Our target is a gamma-glutamylcyclotransferase AIG2-like domain-containing protein from Cytophagales.

Here is the target sequence: MLKNARVVKEGIWLNGFSLYSAGWYPLAVRDAAAKIIGDVVMVPDAIWPQLDAYEGEDYKRVYLEQEGVWIYLFRHDPTAFPKIAAGDWLTWWAQQ

And here is the starting nanobody, numbered sequentially like the target: EVQLVESGGGLVQAGGSLRLSCVASGIKFLSFLMAWYRQPPGNERDWVATIYKRLPFYADSVKGRFTVSRDNAKNTLYLQMNSLEPEDTATYYCWDGVRRIWGQGTLVTVSS

Modelled complex:
């Protein structure tokens, strides 16, 4: 079903979140003073149970009504992980 | 600059196996979202498999025969293709879904 998983919006900014690095992928948490950039992809409805099970107890899936998108948010204290101050994974990762 | 280079394609008889590799250069780690696509001769590019972090997904036509995997230490994405059929003949492409870049492709020809 992933043939229907495609980018529908590129490079949008979401206010109210900050990013941290888990090494080879980012973590997002709420942070009223920050913003993050990312792409919006369409995900087939049939794969949500498998994604939710995989993300597990460490993340929760939250609907952002204003933007009309879902996001996985890290449930735990992120401060043990390096913070990505600009909220831009690709730029930060290219500098490592 | 970031580049994806596929290899491991070739000619194989039906029922055989091949392992494709996609090596990423110019980056520290493979992106957390990687995929394989294929383009049969004279046709459009079709999705084959995706790996999200370590979770794989497959097109129905390849389930049980193909396995996608990643080796982050080697910056390499793999596609193990078993029980190959002539209909699997295509140019196979690696795709980085975060950077939105494609490799150059590797040709797989399956003869009967």
């Amino acid at each position: 079903m992933l043939k229907n998983a495609r980018v529908v919006k590129e490079g949008i900014w979401l206010n109210g979140f900050s990013l941290y690095s888990a090494g080879w992928y980012p973590l997002a948490v709420r942070d009223a003073a920050a913003k993050i950039i990312g792409d919006v992809v369409m995900v087939p409805d049939a794969i949500w149970p498998q994604l939710d099970a995989y993300e597990g107890e460490d993340y929760k899936r939250v609907y952002l009504e204003q933007e009309g998108v879902w996001i996985y948010l890290f449930r735990h204290d992120p401060t043990a992980f390096p913070k990505i101050a600009a909220g831009d994974w690709l730029t930060w990762w290219a500098q490592q | 600059e970031v580049q994806l280079v596929e290899s491991g394609g070739g000619l194989v008889q039906a029922g055989g196996s091949l392992r494709l590799s996609c090596v990423a250069s110019g980056i520290k780690f493979l992106s957390f979202l990687m995929a394989w696509y294929r383009q049969p001769p004279g046709n459009e590019r079709d999705w084959v498999a995706t790996i999200y972090k370590r979770l794989p997904f497959y097109a129905d036509s390849v389930k049980g025969r193909f396995t996608v995997s990643r080796d982050n230490a080697k910056n390499t994405l793999y596609l193990q293709m078993n029980s190959l059929e002539p209909e699997d003949t295509a140019t196979y492409y690696c795709w980085d879904g975060v950077r939105r870049i494609w490799g150059q492709g590797t040709l797989v020809t399956v003869s009967s």

Every structure and outcome we discuss is computed, and none has been confirmed by experiment.

Our first step is R99F, in the binder's CDR3, where Arg99 rests against Trp93 on a target helix. The predicted effect is favorable for binding, and this variant becomes the current lead. Phe99 keeps that contact and adds the target's Leu90 and Ala94, a nonpolar patch that probably suits an aromatic ring better than a charged side chain. Elsewhere, binder Ser31 gains a hydrogen bond to target Trp93 and binder Phe32 reaches target Trp89, while binder Phe57 loses touch with target Leu2.

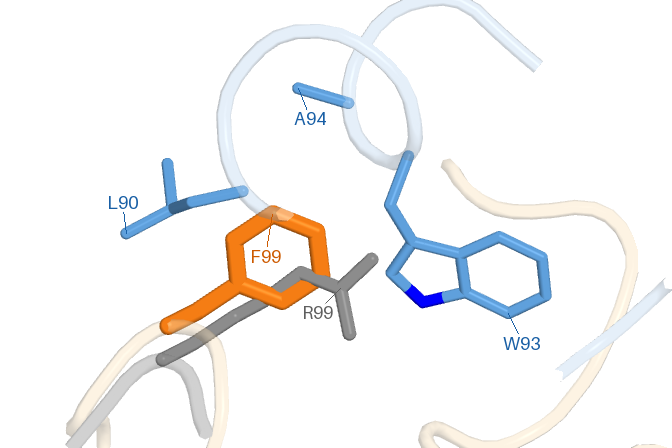
R99F is shown beside target Leu90, Trp93 and Ala94, with the old side chain in gray, the new one in orange and the target's residues in blue. Only one of the repeated predictions is pictured each time, with dashes for its possible hydrogen bonds; the description keeps to bonds found in a majority of the models.

Next, F99Y adds a hydroxyl to the ring lying against target Leu90, Trp93 and Ala94. This variant is thought to leave the binder about as able to bind as before, so we keep Phe99. Tyrosine makes the same contacts, plus a hydrogen bond to the backbone of Ala94. The ring seems to do the work, and the extra bond may merely replace one with water.

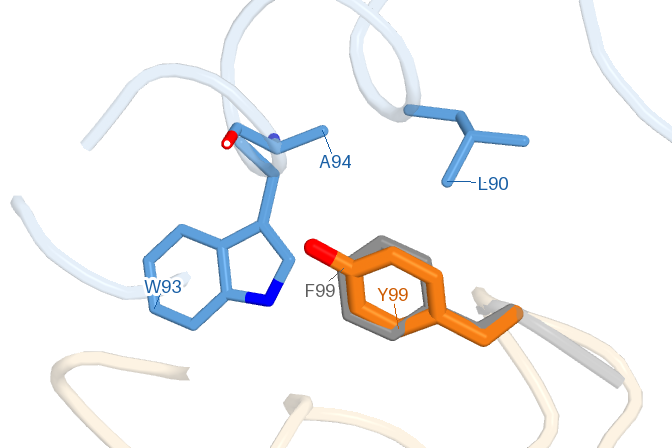
F99Y is shown with target Leu90, Trp93 and Ala94.

One position along, we try R100H. The binder's Arg100 lies against target Glu10 and forms salt bridges with both Glu10 and Asp39. Relative to the current lead, the modelled interaction is neither clearly stronger nor weaker, and arginine stays. His100 hydrogen bonds to Asp39 and touches target Val7, which may make up for the lost salt bridges.

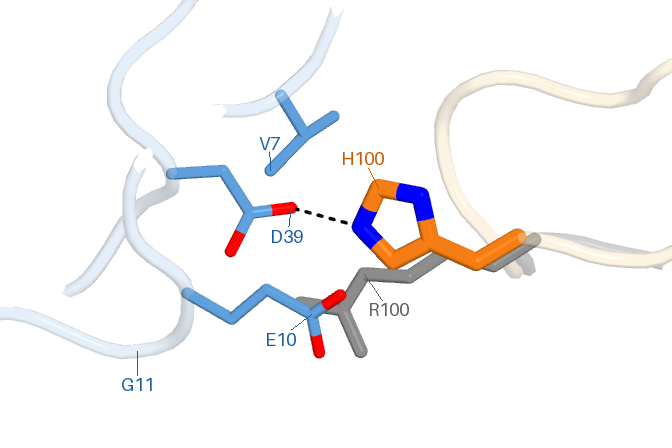
R100H is shown among target Val7, Glu10, Gly11 and Asp39.

Now to CDR2 and L55P. The binder's Leu55 sits against Gln50, Leu51 and Tyr54 on another target helix. With L55P applied, predicted binding is greatly reduced, and the mutation is dropped. The variant cannot be placed reliably on the target, so we have no new contacts to read. Proline shortens the side chain and restricts the backbone, and either change could upset the fit of this loop.

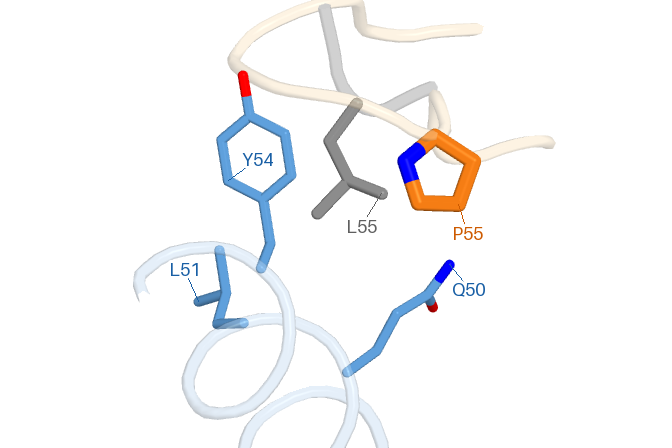
L55P is overlaid on the earlier design's pose, near target Gln50, Leu51 and Tyr54.

Let's talk about A59S, further along CDR2, where the binder's alanine has no lasting contact with the target. It makes essentially no difference to predicted binding, and we keep Ala59. Serine finds no steady partner either, so this small change probably falls outside the working interface.

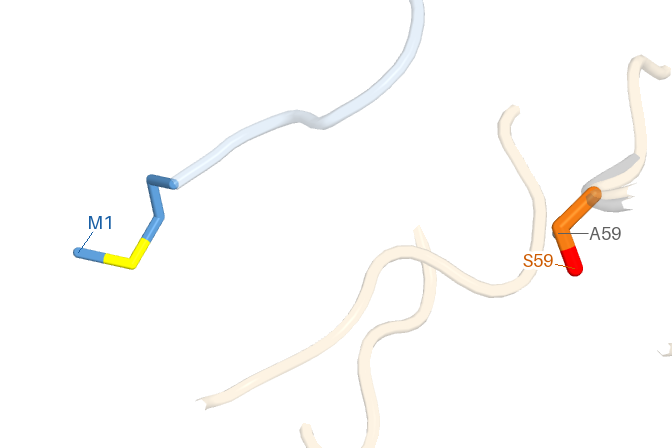
A59S is shown with target Met1.

The next step is Y52L. The binder's Tyr52, also in CDR2, nestles against target Leu51, Tyr54 and Glu55, and hydrogen bonds to that glutamate. The computed outcome, compared with the current lead, is a loss, so tyrosine stays. Leu52 only grazes Leu51 and Tyr54 and has no bond to Glu55. Being hydrophobic is apparently not enough at this site.

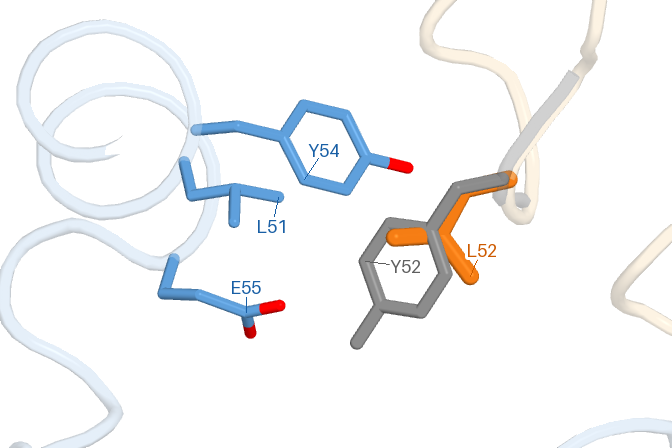
Y52L is shown facing target Leu51, Tyr54 and Glu55.

What about a polar residue there? Y52N replaces the same tyrosine, with its packing on the helix and its bond to target Glu55. The predicted effect is strongly unfavorable for binding, and we set it aside. No trustworthy bound arrangement emerges. Asparagine can form hydrogen bonds, but it likely lacks the reach and broad surface that let tyrosine do both jobs at once.

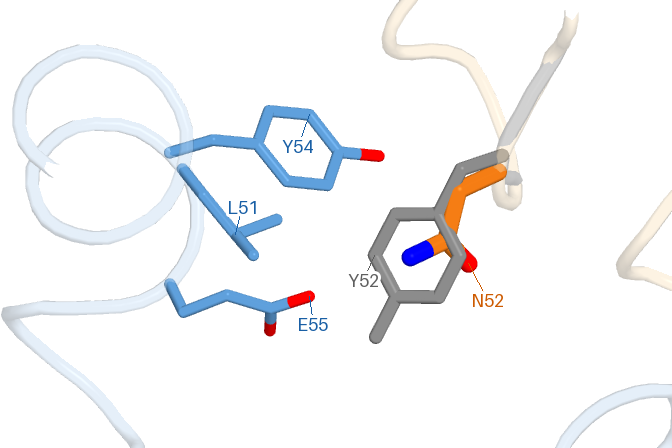
Y52N is shown with target Leu51, Tyr54 and Glu55.

We move to CDR1 for F29R. In the current lead, the binder's Phe29 touches target Trp93. The F29R variant is thought to leave the binder better able to bind, and we carry it forward. Arg29 still lies against Trp93 and adds a hydrogen bond to the backbone of Gly23, in a target loop. Arginine plausibly suits this spot because it can rest along an aromatic ring while offering a polar tip to its neighbors.

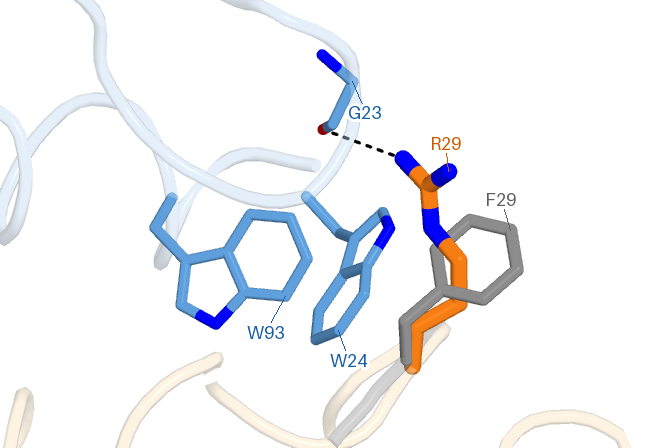
F29R is shown near target Gly23, Trp24 and Trp93.

Back in CDR3, R100S replaces the arginine that pairs with target Glu10 and Asp39. Relative to the current lead, this makes the predicted interaction weaker, so we keep Arg100. Serine holds no steady contact with the target, and binder Arg29 also loses its bond to target Gly23. Unlike histidine, serine is probably too short to offer anything in exchange for the salt bridges.

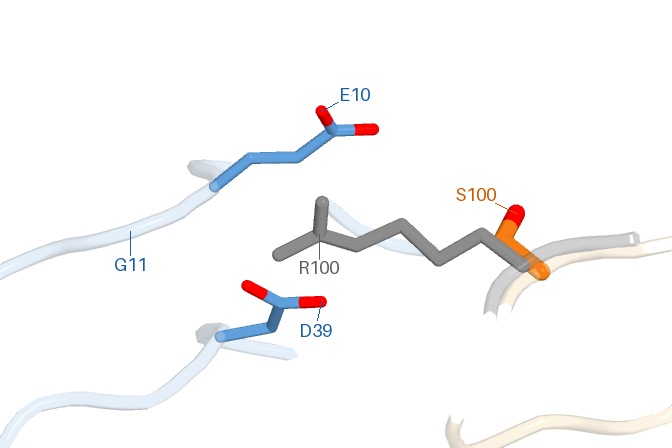
R100S is shown with target Glu10, Gly11 and Asp39.

Now consider R54G in CDR2. The binder's Arg54 leans on target Trp24, while its backbone hydrogen bonds to the target's Tyr54. With R54G applied, binding is presumably reduced, and the current lead stands. Glycine preserves the backbone bond but loses the contact with Trp24. That suggests the side chain matters in its own right, although glycine may also loosen the loop.

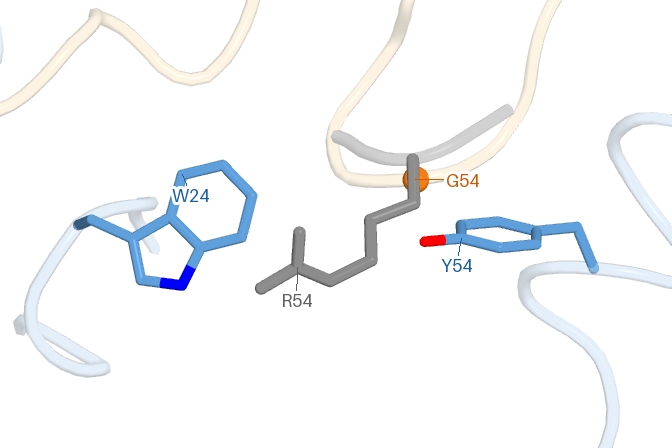
R54G is shown beside target Trp24 and Tyr54.

Let's turn to F57L, where the binder's CDR2 phenylalanine touches only target Ile47. The mutation is predicted to help binding, and it joins the current lead. Leu57 contacts both Ile47 and Gln50 of the target, while binder Leu55 gives up Gln50. In the framework, binder Trp47 picks up target Asn4 and Ala5. Perhaps the smaller side chain fits the helix more comfortably and lets nearby residues settle in.

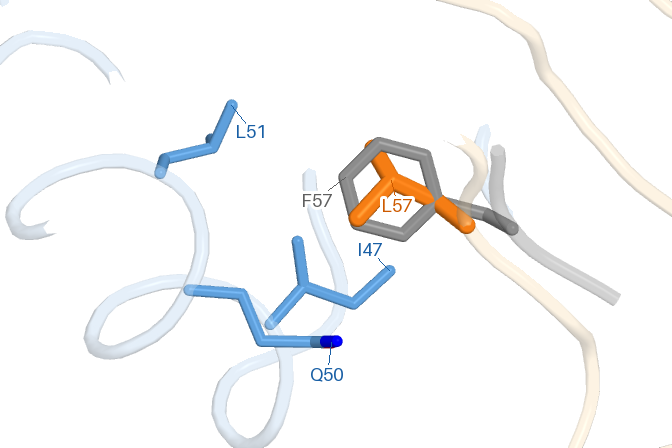
F57L is shown against target Ile47, Gln50 and Leu51.

Then comes R100Q. At this point the binder's Arg100 touches target Glu10 and has a salt bridge to Asp39. Against the current lead, the predicted outcome is a loss, and arginine remains. Gln100 touches target Val7 and hydrogen bonds to Asp39. Notice that histidine makes those same contacts and holds level, albeit in an earlier lead. The contacts alone do not explain the difference.

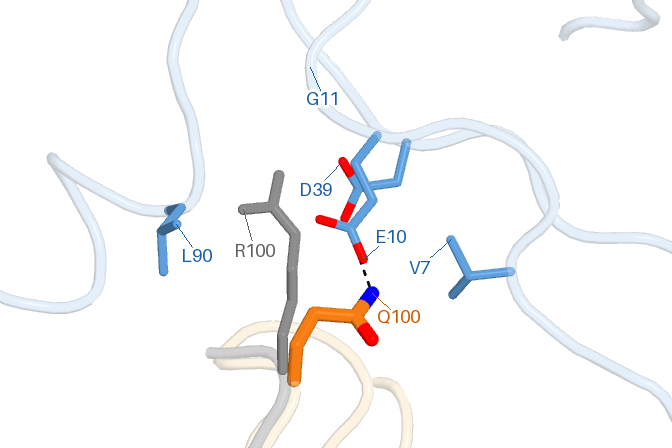
R100Q is shown among target Val7, Glu10, Gly11, Asp39 and Leu90.

Next door, F99V replaces the binder ring that now rests on target Trp93 and Ala94. The computed effect is highly unfavorable for binding, so Phe99 stays. Val99 reaches only target Leu90. The binder's Val98 also loses target Trp89, and its Trp47 loses target Ala5. A short, branched side chain seems unable to cover this patch as a ring does, even though it is nonpolar.

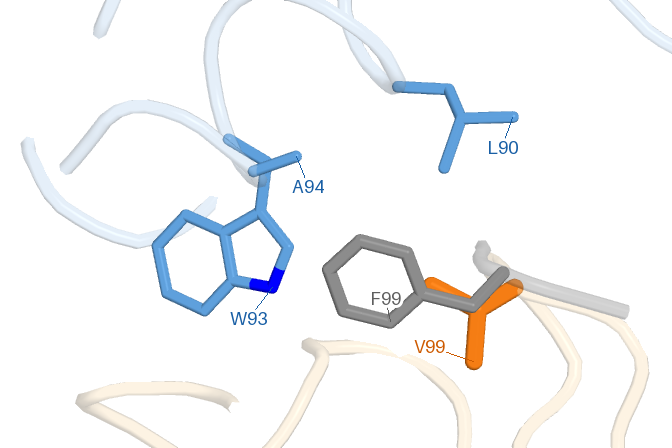
F99V is shown with target Leu90, Trp93 and Ala94.

We return to CDR2 with L55Y, where the binder's leucine currently contacts target Leu51 and Tyr54. This variant is thought to leave the binder less able to bind, and we do not keep it. Tyr55 retains both contacts and adds target Gln50, but binder Leu57 loses that same glutamine. The larger ring may crowd its neighbor. Together with the proline result, this suggests that leucine's size and shape suit the site.

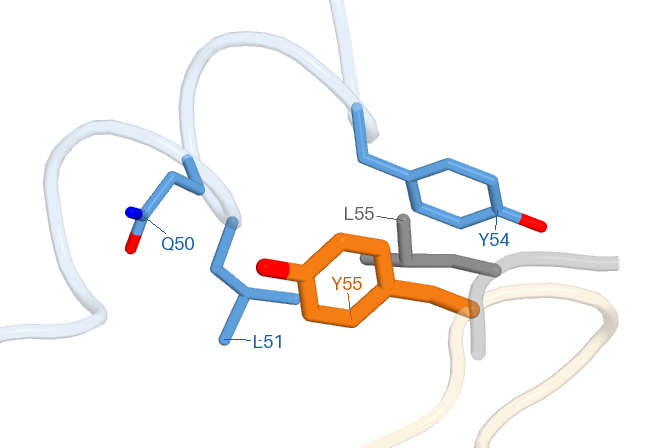
L55Y is shown against target Gln50, Leu51 and Tyr54.

Our next step is T50M, at the start of CDR2, where the binder's threonine now has no consistent target contact. Relative to the current lead, T50M makes the modelled interaction stronger, and we adopt it. Met50 just brushes target Ala5, and binder Trp47 gains a contact with target Pro44. The longer, flexible side chain may fill spare room and help position that tryptophan, though so light a touch leaves the reason uncertain.

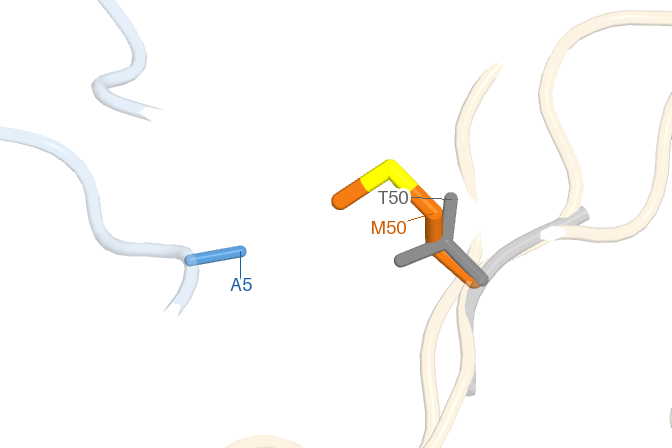
T50M is shown near target Ala5.

Now Y52G removes the binder side chain that meets target Leu51 and Tyr54 and hydrogen bonds to Glu55. With it applied, predicted binding is sharply reduced, and Tyr52 is retained. As with asparagine, there is no dependable picture of the bound variant. Glycine can supply neither the ring nor the hydroxyl, which fits the idea that tyrosine anchors CDR2 to this helix.

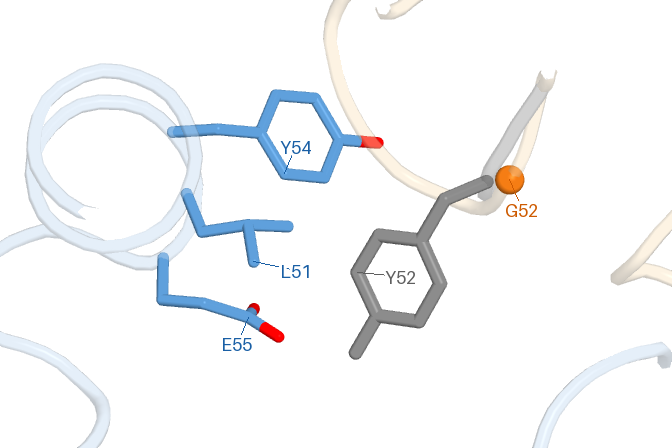
Y52G is overlaid on the earlier design's pose, near target Leu51, Tyr54 and Glu55.

Let's look at F99S. In the current lead, the binder's Phe99 covers target Leu90, Trp93 and Ala94. The mutation is expected to hurt binding, so we leave it behind. Ser99 makes no lasting contact. Binder Val98 and Lys53 pick up target Trp93 and Trp24, respectively, but binder Arg29 loses Trp24 and binder Ser31 loses its bond to Trp93. Again the missing ring is the likely cause, though the contacts do not tell us why valine's setback is larger.

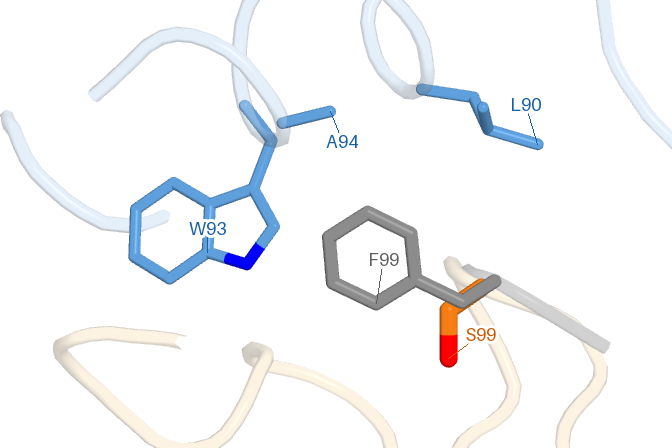
F99S is shown with target Leu90, Trp93 and Ala94.

In CDR2, we try K53N. The binder's Lys53 runs alongside target Tyr25 and Tyr54 and forms a salt bridge with Glu55. Compared with the current lead, the predicted outcome is a large loss, and lysine stays. Asn53 looks well connected, touching target Trp24, Tyr25 and Tyr54 and hydrogen bonding to Trp24 and Tyr54. But the salt bridge is gone, and binder Arg54 no longer touches Trp24. The new neutral bonds apparently cannot make up for that.

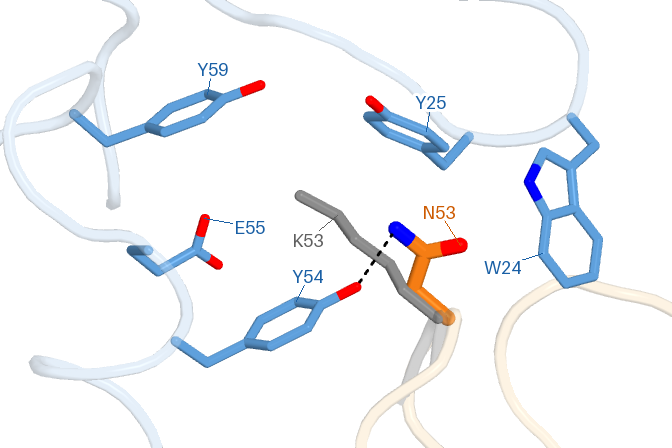
K53N is shown among target Trp24, Tyr25, Tyr54, Glu55 and Tyr59.

Over in CDR1, F32M changes a binder phenylalanine that contacts target Trp24, Tyr25, Pro26 and Trp89. The predicted effect is unfavorable for binding, and we keep Phe32. Methionine holds the first three contacts but misses Trp89, while binder Lys53 gains target Trp24. A flat, rigid ring probably spans this aromatic cluster better than a flexible chain.

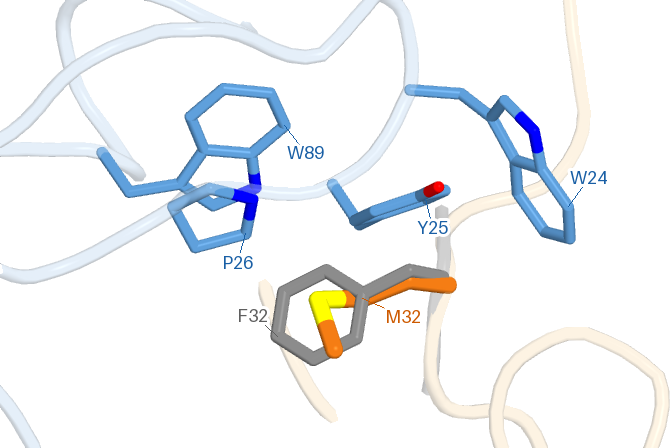
F32M is shown with target Trp24, Tyr25, Pro26 and Trp89.

That brings us to the best design, which carries R99F, F29R, F57L and T50M. It is predicted to bind far better than the starting nanobody, with a confidently modelled interface.

Here is its sequence: EVQLVESGGGLVQAGGSLRLSCVASGIKRLSFLMAWYRQPPGNERDWVAMIYKRLPLYADSVKGRFTVSRDNAKNTLYLQMNSLEPEDTATYYCWDGVFRIWGQGTLVTVSS

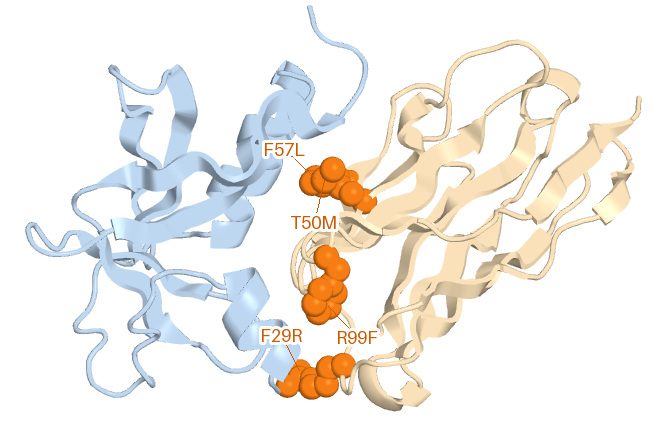
The whole final complex is shown with the target in pale blue, the binder in pale orange and the side chains that differ from the start as orange spheres.

So what does this target want from a binder? Along its helix from Ile47 to Glu55, the predictions favor a closely fitted CDR2. Binder position 52 calls for tyrosine, to pack and hydrogen bond, and position 53 for lysine, whose positive charge meets target Glu55. Arginine at binder position 54 covers target Trp24, and leucines suit binder positions 55 and 57 better than the aromatic rings tried there. Methionine is preferred to threonine at binder position 50, near where the framework's Trp47 meets target Asn4, Ala5 and Pro44.

Against the target's Leu90, Trp93 and Ala94, the predictions favor an aromatic ring at binder position 99, either phenylalanine or tyrosine. They also favor phenylalanine at binder position 32, bridging the target's Trp24 loop and Trp89. Arginine is preferred at binder position 29, where it ends up against target Trp24 and Trp93, though its bond to Gly23 does not persist. Facing target Glu10 and Asp39, binder position 100 does well with arginine or histidine, and less well with serine or glutamine.

What the predictions disfavor most is glycine or asparagine at binder position 52, asparagine at 53, proline at 55 and valine at 99. An added hydrogen bond is no guarantee of a predicted gain, so the designs they favor keep these anchoring side chains and refine the fit around them.